The starting design was a 73-residue minibinder modelled against a branched-chain amino acid aminotransferase from Sporolactobacillaceae, where it laid two helices across a mostly helical surface. All structures were computed, and every statement about binding came from a prediction of the interface rather than a measurement.

Target sequence: MFDPTVFDNLKVVLEGAIYDLDLNENEHIEIIDRSDTVDLAKMSRSYSISLSRGKVESVIELSTDALNWSGEILAPDQDNYPCQLYVEFLLKITDVNHDCSAIRFRLNQIWKTFKPKIEQNISFLYGDASEIYDNQIILSFKEEIDESFIIDIPFIIECALNTLEALEMFAHQ

Starting design: MSPEQRAKLKELYTLAIASSEYYQEQYEKTGSEEAKKIYLLLEKLIKSLEKFYSKQARKDMRETVSDKDKLNQ

The predicted pose of the binder on its target:
Amino acid sequence: MFDPTVFDNLKVVLEGAIYDLDLNENEHIEIIDRSDTVDLAKMSRSYSISLSRGKVESVIELSTDALNWSGEILAPDQDNYPCQLYVEFLLKITDVNHDCSAIRFRLNQIWKTFKPKIEQNISFLYGDASEIYDNQIILSFKEEIDESFIIDIPFIIECALNTLEALEMFAHQ
Amino acid sequence: MSPEQRAKLKELYTLAIASSEYYQEQYEKTGSEEAKKIYLLLEKLIKSLEKFYSKQARKDMRETVSDKDKLNQ
């Protein structure tokens, strides 16, 4: 029997913390998807949980190089088999420049402890006259995370829940 | 909440966010305790507006679902 990998330990903690959310305090949060995949083209493995609050969705994704994951199993004495964490938010917006600027400021406030890299990818369907845009917000944390990050996972989840509530102000109805 | 009321709430919210960032920067640059007090008060306002909007959005959602249920009966 092999010891659990860093990826497996982080995954268990992330999954457990999401499913342990207090339903009374978080009654407007829905778990809408869960995915555990291997990407053979990139030689990577990923786990994600998707949440929603009204018209806003969040995806919390943990990933690692499949070679690092298998290498940790086969050669556990070697040093670092790191993972990557991404937190995404998805919403429809109408006033791109104004909304994206306000969103960036609010995200910097909510996430000040972690100071992730914040990207906002704006897209729309060509031919759609509605002037409603999709905003995919991606928060990237340290390039490499390890098991010491376990203590931070509850704080990450709290920040994500706060972000879902804040983003509802911008979400197109 | 009417579309006009929602737009005005969004304007207040975004102004509060920008103002909070301005006074936080002033505190970081100058050490001004007045600037610190102001941005902390603005953070409380921001959170209160988020909670108010969330409560109102849930109320509006419940009213919409109830109306659809009446039409389907």

On the binder's first helix, Leu9, Tyr13, Thr14 and Ile17 covered a largely nonpolar target patch around Ala102, Phe105, Met169 and Phe170, while Lys10 paired with target Asp99. The second helix was more polar, with Glu50, Ser54 and Arg58 engaging target Arg106, Arg53 and Glu168, respectively. Each mutant was compared with the parent sequence, the best design at that point.

For the mutant with leucine in place of Thr14 and valine in place of Ile17, the predicted verdict was severely impaired binding. Thr14 had rested against target His98, Ala102 and Phe170, and Ile17 against Phe105 and Arg106. The mutant could not be placed reliably. Shortening Ile17 may have left a gap, but the mutations were not separated.

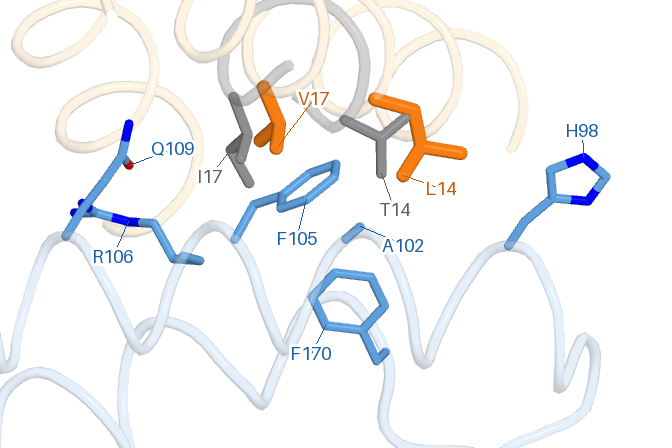
Leucine in place of Thr14 and valine in place of Ile17 near target Ala102, Phe105 and Phe170, with old side chains gray, new ones orange and target residues blue. Throughout, dashed lines are the polar contacts of just the one model drawn; the description keeps to bonds found in a majority of the models.

The mutant with alanine in place of Glu50 and leucine in place of Arg58 showed much poorer predicted binding. The original residues had formed salt bridges with target Arg106 and Glu168, respectively. Neither replacement could supply a charge, which plausibly explained why no dependable binding arrangement emerged.

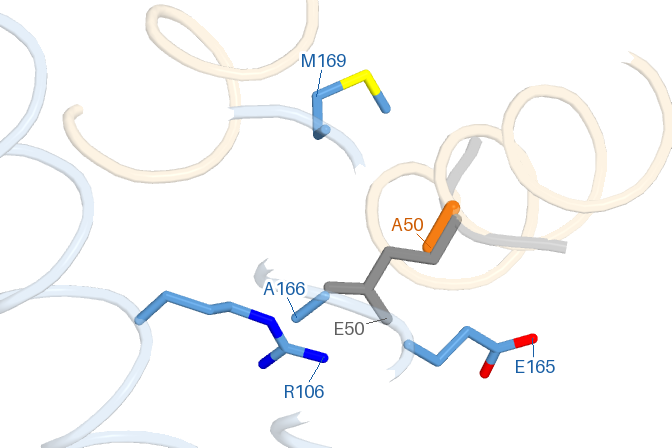
Alanine in place of Glu50, overlaid on the parent pose near target Arg106 and Glu165.

Phenylalanine in place of Leu49, with aspartate in place of Glu50, sharply weakened predicted binding. Leu49 had only grazed target Met169, and the mutant's position was uncertain. Aspartate kept the negative charge but, being one carbon shorter, may have reached target Arg106 poorly. The bulkier phenylalanine could also have interfered.

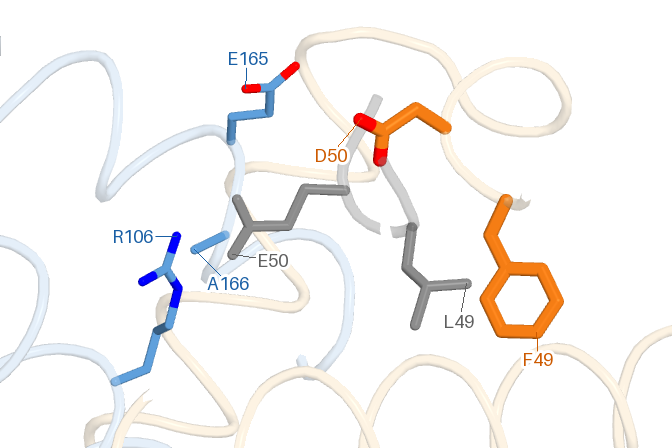
Phenylalanine in place of Leu49 and aspartate in place of Glu50, overlaid on the parent pose near target Arg106, Glu165 and Ala166.

The mutant with lysine in place of Tyr53 and leucine in place of Arg58 was predicted to be a far worse binder than the parent sequence. Lysine still touched target Met169 but lost the tyrosine's contact with Glu168 and hydrogen bond to Gln173. Leucine lay against target Glu27 and His28, giving up the salt bridge to Glu168. Binder Arg6 also lost its hydrogen bonds to the target backbone, and a new pairing of binder Arg62 with target Glu27 evidently did not compensate.

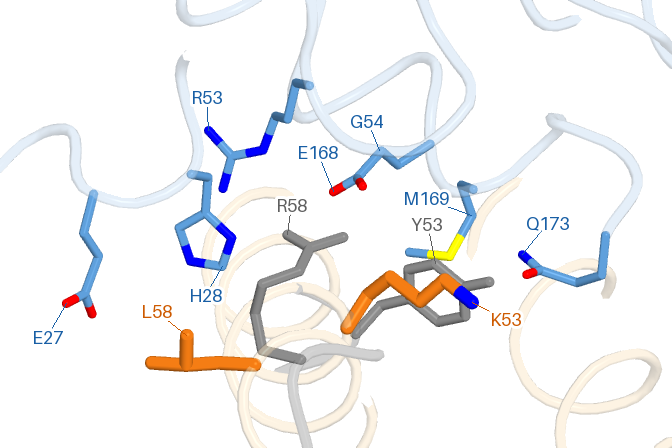
Lysine in place of Tyr53 and leucine in place of Arg58 near target His28, Glu168 and Met169.

With leucine in place of Thr14 and alanine in place of Ser20, the computed verdict was an improved binder, which became the parent sequence. Leu14 touched only target Phe170, and Ala20 settled against Phe105, whereas the serine had merely brushed Gln109. Both mutations replaced a hydroxyl-bearing side chain with a nonpolar one beside an aromatic ring, a likely benefit. Binder Tyr39 gained a hydrogen bond to target Gln109, and binder Lys51 a salt bridge to Glu165. Because Leu14 was acceptable here, the earlier loss pointed toward Val17.

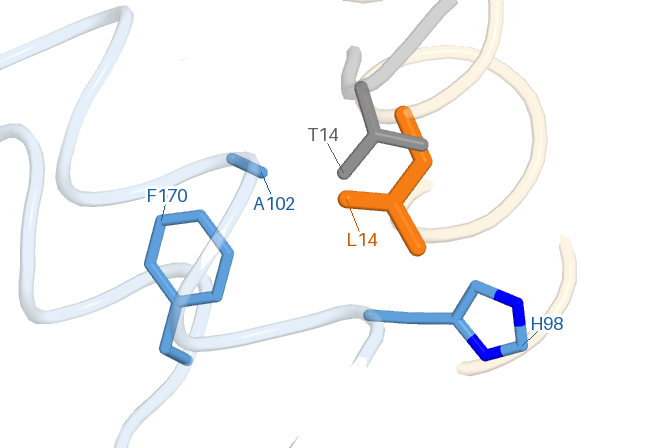
Leucine in place of Thr14 near target His98, Ala102 and Phe170.

The mutant with threonine in place of Gln24 and methionine in place of Glu50 showed far poorer modelled binding. Position 24 stayed in marginal contact with target Phe105. Methionine lay against target Glu165 and Ala166 but could not form the salt bridge to Arg106. That bridge apparently outweighed any repulsion between the binder's glutamate and target Glu165.

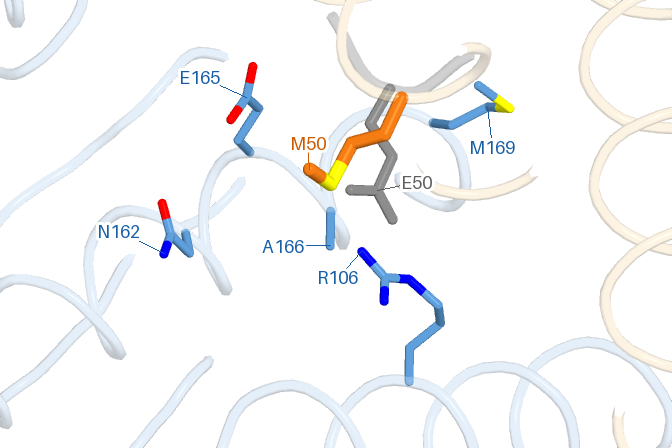
Methionine in place of Glu50 near target Arg106, Glu165 and Ala166.

Lysine in place of Glu50, with asparagine in place of Lys51, greatly weakened predicted binding. No reliable complex was obtained. The first mutation put a positive charge where the binder had faced target Arg106, and the second removed the charge that had paired with target Glu165, so either could have been damaging.

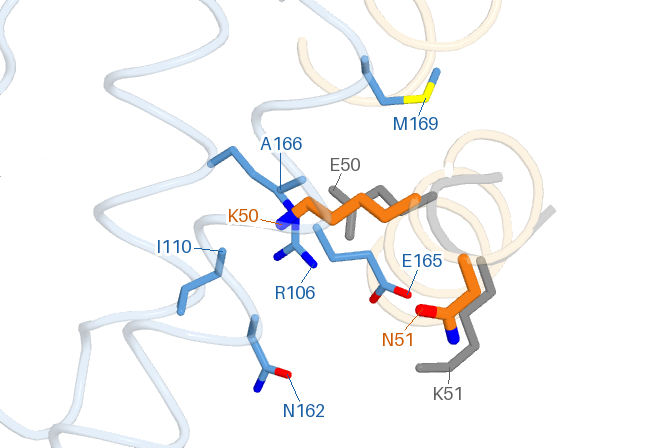
Lysine in place of Glu50 and asparagine in place of Lys51, overlaid on the parent pose near target Arg106 and Glu165.

Against this target, the mutant with phenylalanine in place of Tyr13 and glutamate in place of Ser54 was expected to bind much worse than the parent sequence. Its placement was unresolved. Tyr13 had covered target Met169 and Phe170, and phenylalanine removed only its hydroxyl. Ser54 had hydrogen-bonded to target Arg53 while touching Glu165, so a larger, acidic residue there may have been crowded or repelled.

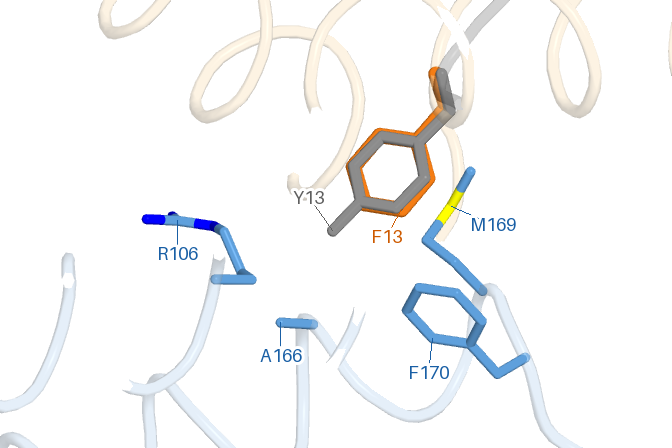
Phenylalanine in place of Tyr13, overlaid on the parent pose near target Met169 and Phe170.

For glutamate in place of Leu49 and phenylalanine in place of Glu50, the predicted verdict was a badly impaired binder. The mutant found no well-defined position. Moving the acid one residue along the helix, to a site that had skimmed target Met169, apparently did not replace the pairing with Arg106, and it left a bulky ring among charged groups.

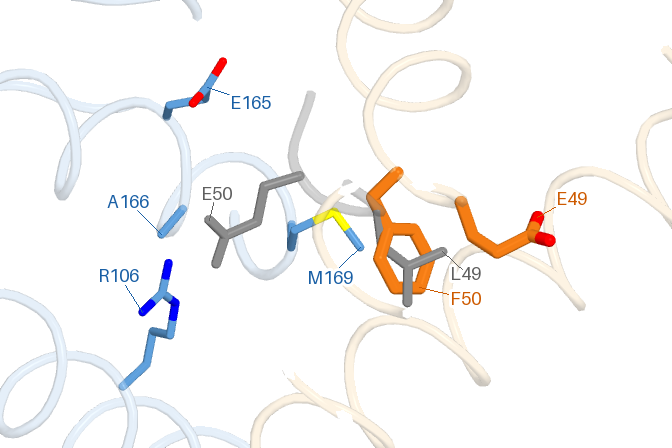
Glutamate in place of Leu49 and phenylalanine in place of Glu50, overlaid on the parent pose near target Arg106, Glu165 and Met169.

The mutant with glutamate in place of Tyr39 and isoleucine in place of Glu50 showed much poorer computed binding. Glu39 hardly reached target Gln109, although binder Glu43 took over the tyrosine's hydrogen bond to it. Isoleucine, like methionine, contacted target Glu165 and Ala166 without bridging to Arg106, again suggesting that nonpolar contact could not replace the charge pair.

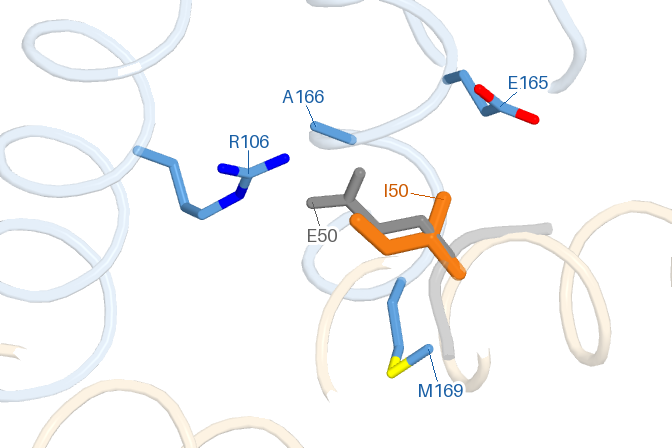
Isoleucine in place of Glu50 near target Arg106, Glu165 and Ala166.

Leucine in place of Tyr13, with lysine in place of Ala20, strongly weakened predicted binding. The complex could not be modelled with confidence. Leucine offered less surface than the ring that had covered target Met169 and Phe170, while lysine brought a long, charged chain to the site beside Phe105. Either could have disturbed the nonpolar contact.

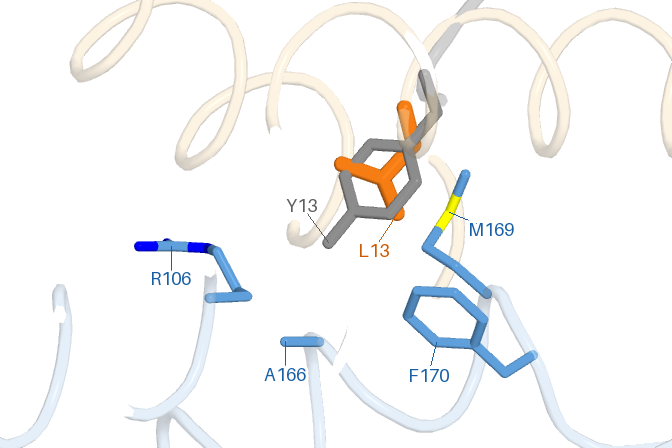
Leucine in place of Tyr13, overlaid on the parent pose near target Met169 and Phe170.

The mutant with asparagine in place of Tyr53 and glutamate in place of Met61 was predicted to be a better binder than the parent sequence, and replaced it. Asn53 kept the tyrosine's contact with target Met169 and added a hydrogen bond to the backbone of Glu168, a role suited to a short amide. Glu61 lightly touched target Gly54, whereas the methionine had made no consistent contact. Binder Arg58 also switched its salt bridge from target Glu27 back to Glu168. The contacts pointed to Asn53, although its effect was not isolated.

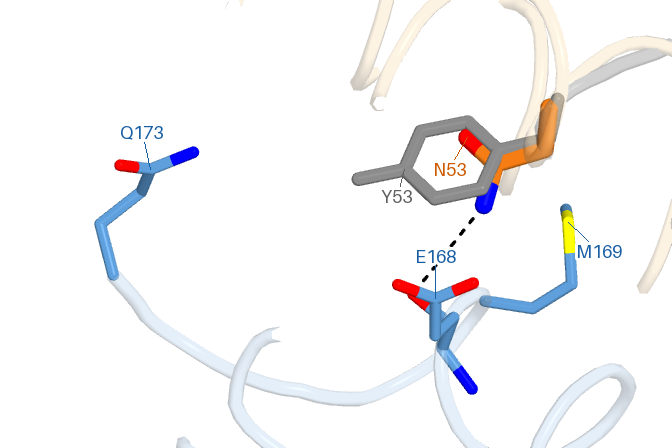
Asparagine in place of Tyr53 near target Glu168, Met169 and Gln173.

With glutamate in place of Asn53 and tryptophan in place of Glu61, the modelled verdict was greatly impaired binding. Glu53 still touched target Met169 but, lacking the amide's hydrogen-bond donor, lost the link to the Glu168 backbone. Trp61 only brushed target Glu27. The salt bridge from binder Arg58 to target Glu168 also disappeared, consistent with an added acid disturbing this region.

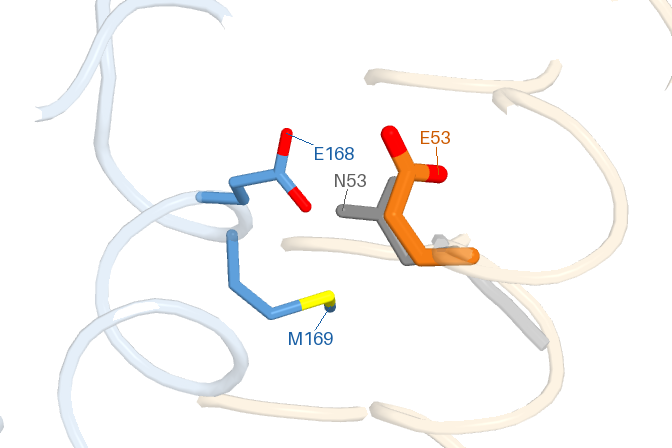
Glutamate in place of Asn53 near target Glu168 and Met169.

The mutant with lysine in place of Ala20 and aspartate in place of Ser54 showed far poorer predicted binding. The binder adopted a different pose in which neither new residue held a steady contact. Alanine's fit against target Phe105 and serine's hydrogen bond to target Arg53 were both lost, suggesting that at least one site tolerated added size or charge poorly.

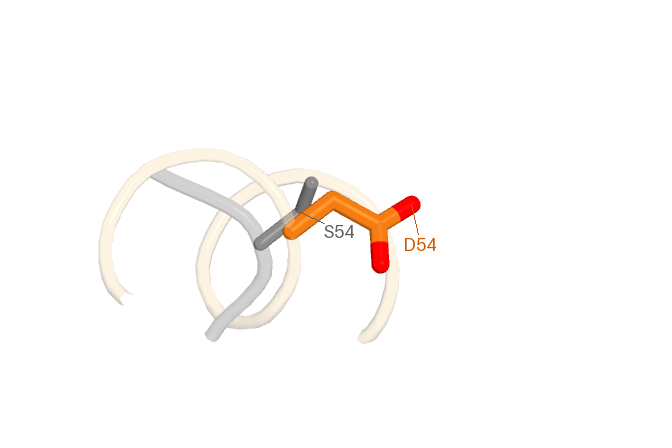
Aspartate in place of Ser54, with the parent binder overlaid on the new pose and no target residue near enough to draw.

Alanine in place of Ser54, with isoleucine in place of Glu61, weakened predicted binding. Alanine stayed against target Glu165 but could not hydrogen-bond to target Arg53, and Ile61 lost the light contact with target Gly54. Binder Asn53 also lost its backbone hydrogen bond. The decline was milder than in the mutants with an acid at position 54, suggesting that both small size and the hydroxyl mattered.

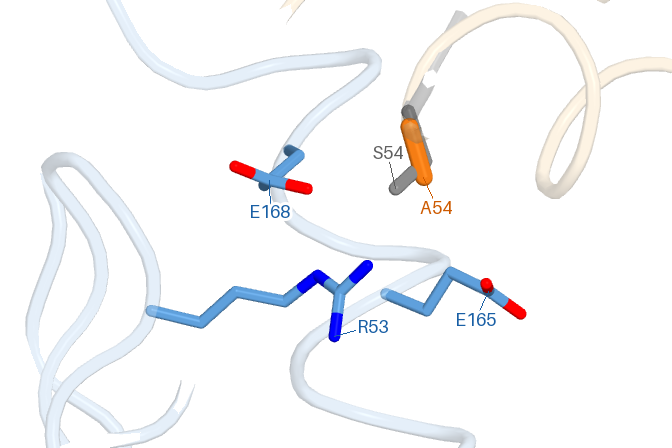
Alanine in place of Ser54 near target Arg53, Glu165 and Glu168.

The mutant with tyrosine in place of Arg6 and phenylalanine in place of Gln24 was predicted to bind about as well as the parent sequence, which was retained. Tyr6 made no lasting contact, forfeiting the arginine's hydrogen bonds to the backbone of target Glu168 and Ala171. Phe24 lay against target Phe105, as the glutamine had, and binder Tyr39 joined it. Either the hydrogen bonds contributed little or the aromatic contacts offset their loss.

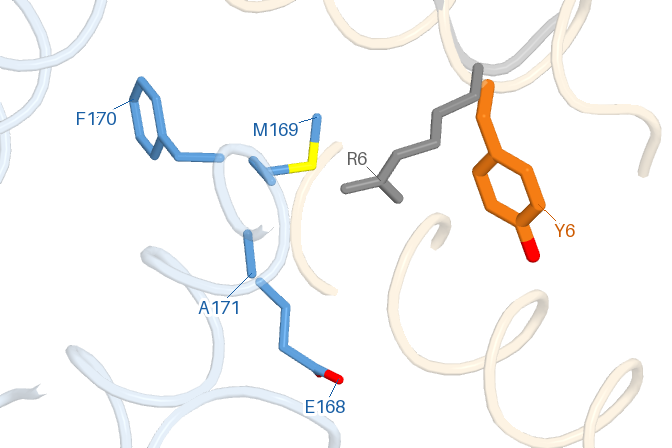
Tyrosine in place of Arg6 near target Glu168 and Ala171.

For valine in place of Ala20 and tyrosine in place of Arg58, the predicted verdict was an impaired binder. Valine still met target Phe105, but binder Gln24 lost contact with that ring, perhaps displaced by the extra bulk. Tyr58 lay against target Glu27 and His28 without the salt bridge to Glu168. New hydrogen bonds from binder Ser54 to target His28 and Glu168 apparently did not make up the difference.

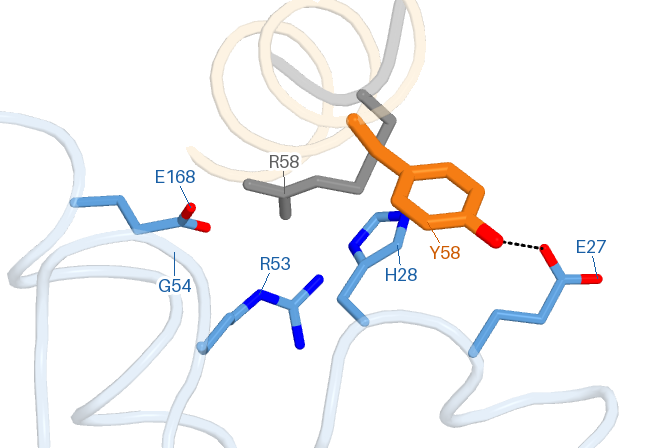
Tyrosine in place of Arg58 near target Glu27, His28 and Glu168.

The mutant with glutamate in place of Ala20 and aspartate in place of Glu50 showed much poorer predicted binding. No trustworthy pose was found. It introduced a charge beside target Phe105 and shortened the acid that had reached target Arg106, and either mutation might have caused the loss.

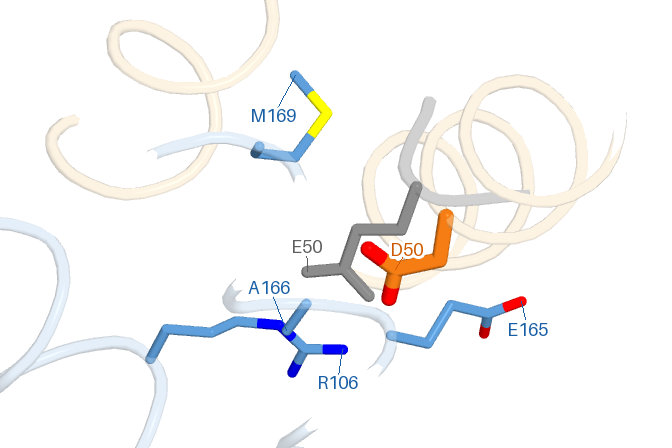
Aspartate in place of Glu50, overlaid on the parent pose near target Arg106 and Glu165.

The best design overall carried leucine in place of Thr14, alanine in place of Ser20, asparagine in place of Tyr53 and glutamate in place of Met61. It was predicted to bind far better than the starting design, with a confidently modelled interface.

Final design: MSPEQRAKLKELYLLAIASAEYYQEQYEKTGSEEAKKIYLLLEKLIKSLEKFNSKQARKDERETVSDKDKLNQ

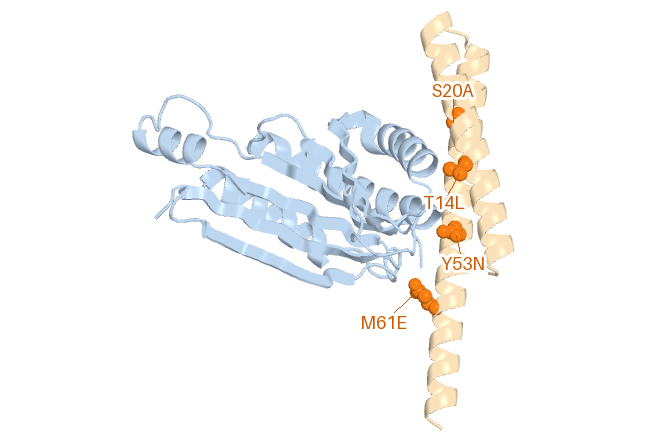
The whole final complex, with the target pale blue, the binder pale orange and the side chains that differ from the start as orange spheres.

Because mutations came in pairs, the preferences at individual positions remained inferences. On the binder's first helix, the predictions favored nonpolar coverage: Tyr13 and Leu14 against the target's Met169 and Phe170 patch, and Ile17 with a small Ala20 against Phe105. Shortening Ile17, or adding bulk or charge at position 20, accompanied poorer predicted binding, while positions 6 and 24 appeared more permissive.

On the second helix, the predictions favored precisely placed polar groups. The clearest was Glu50 opposite target Arg106, since every mutant that replaced it, even with aspartate, fared far worse. They also favored a neutral amide at binder position 53 for the target's Glu168 backbone, a small hydroxyl at binder position 54 for target Arg53, and Arg58 for target Glu168, with Lys51 paired to target Glu165. The features to avoid were a charge at binder position 53, an acid at position 54, and nonpolar or aromatic residues in place of the salt bridges at positions 50 and 58.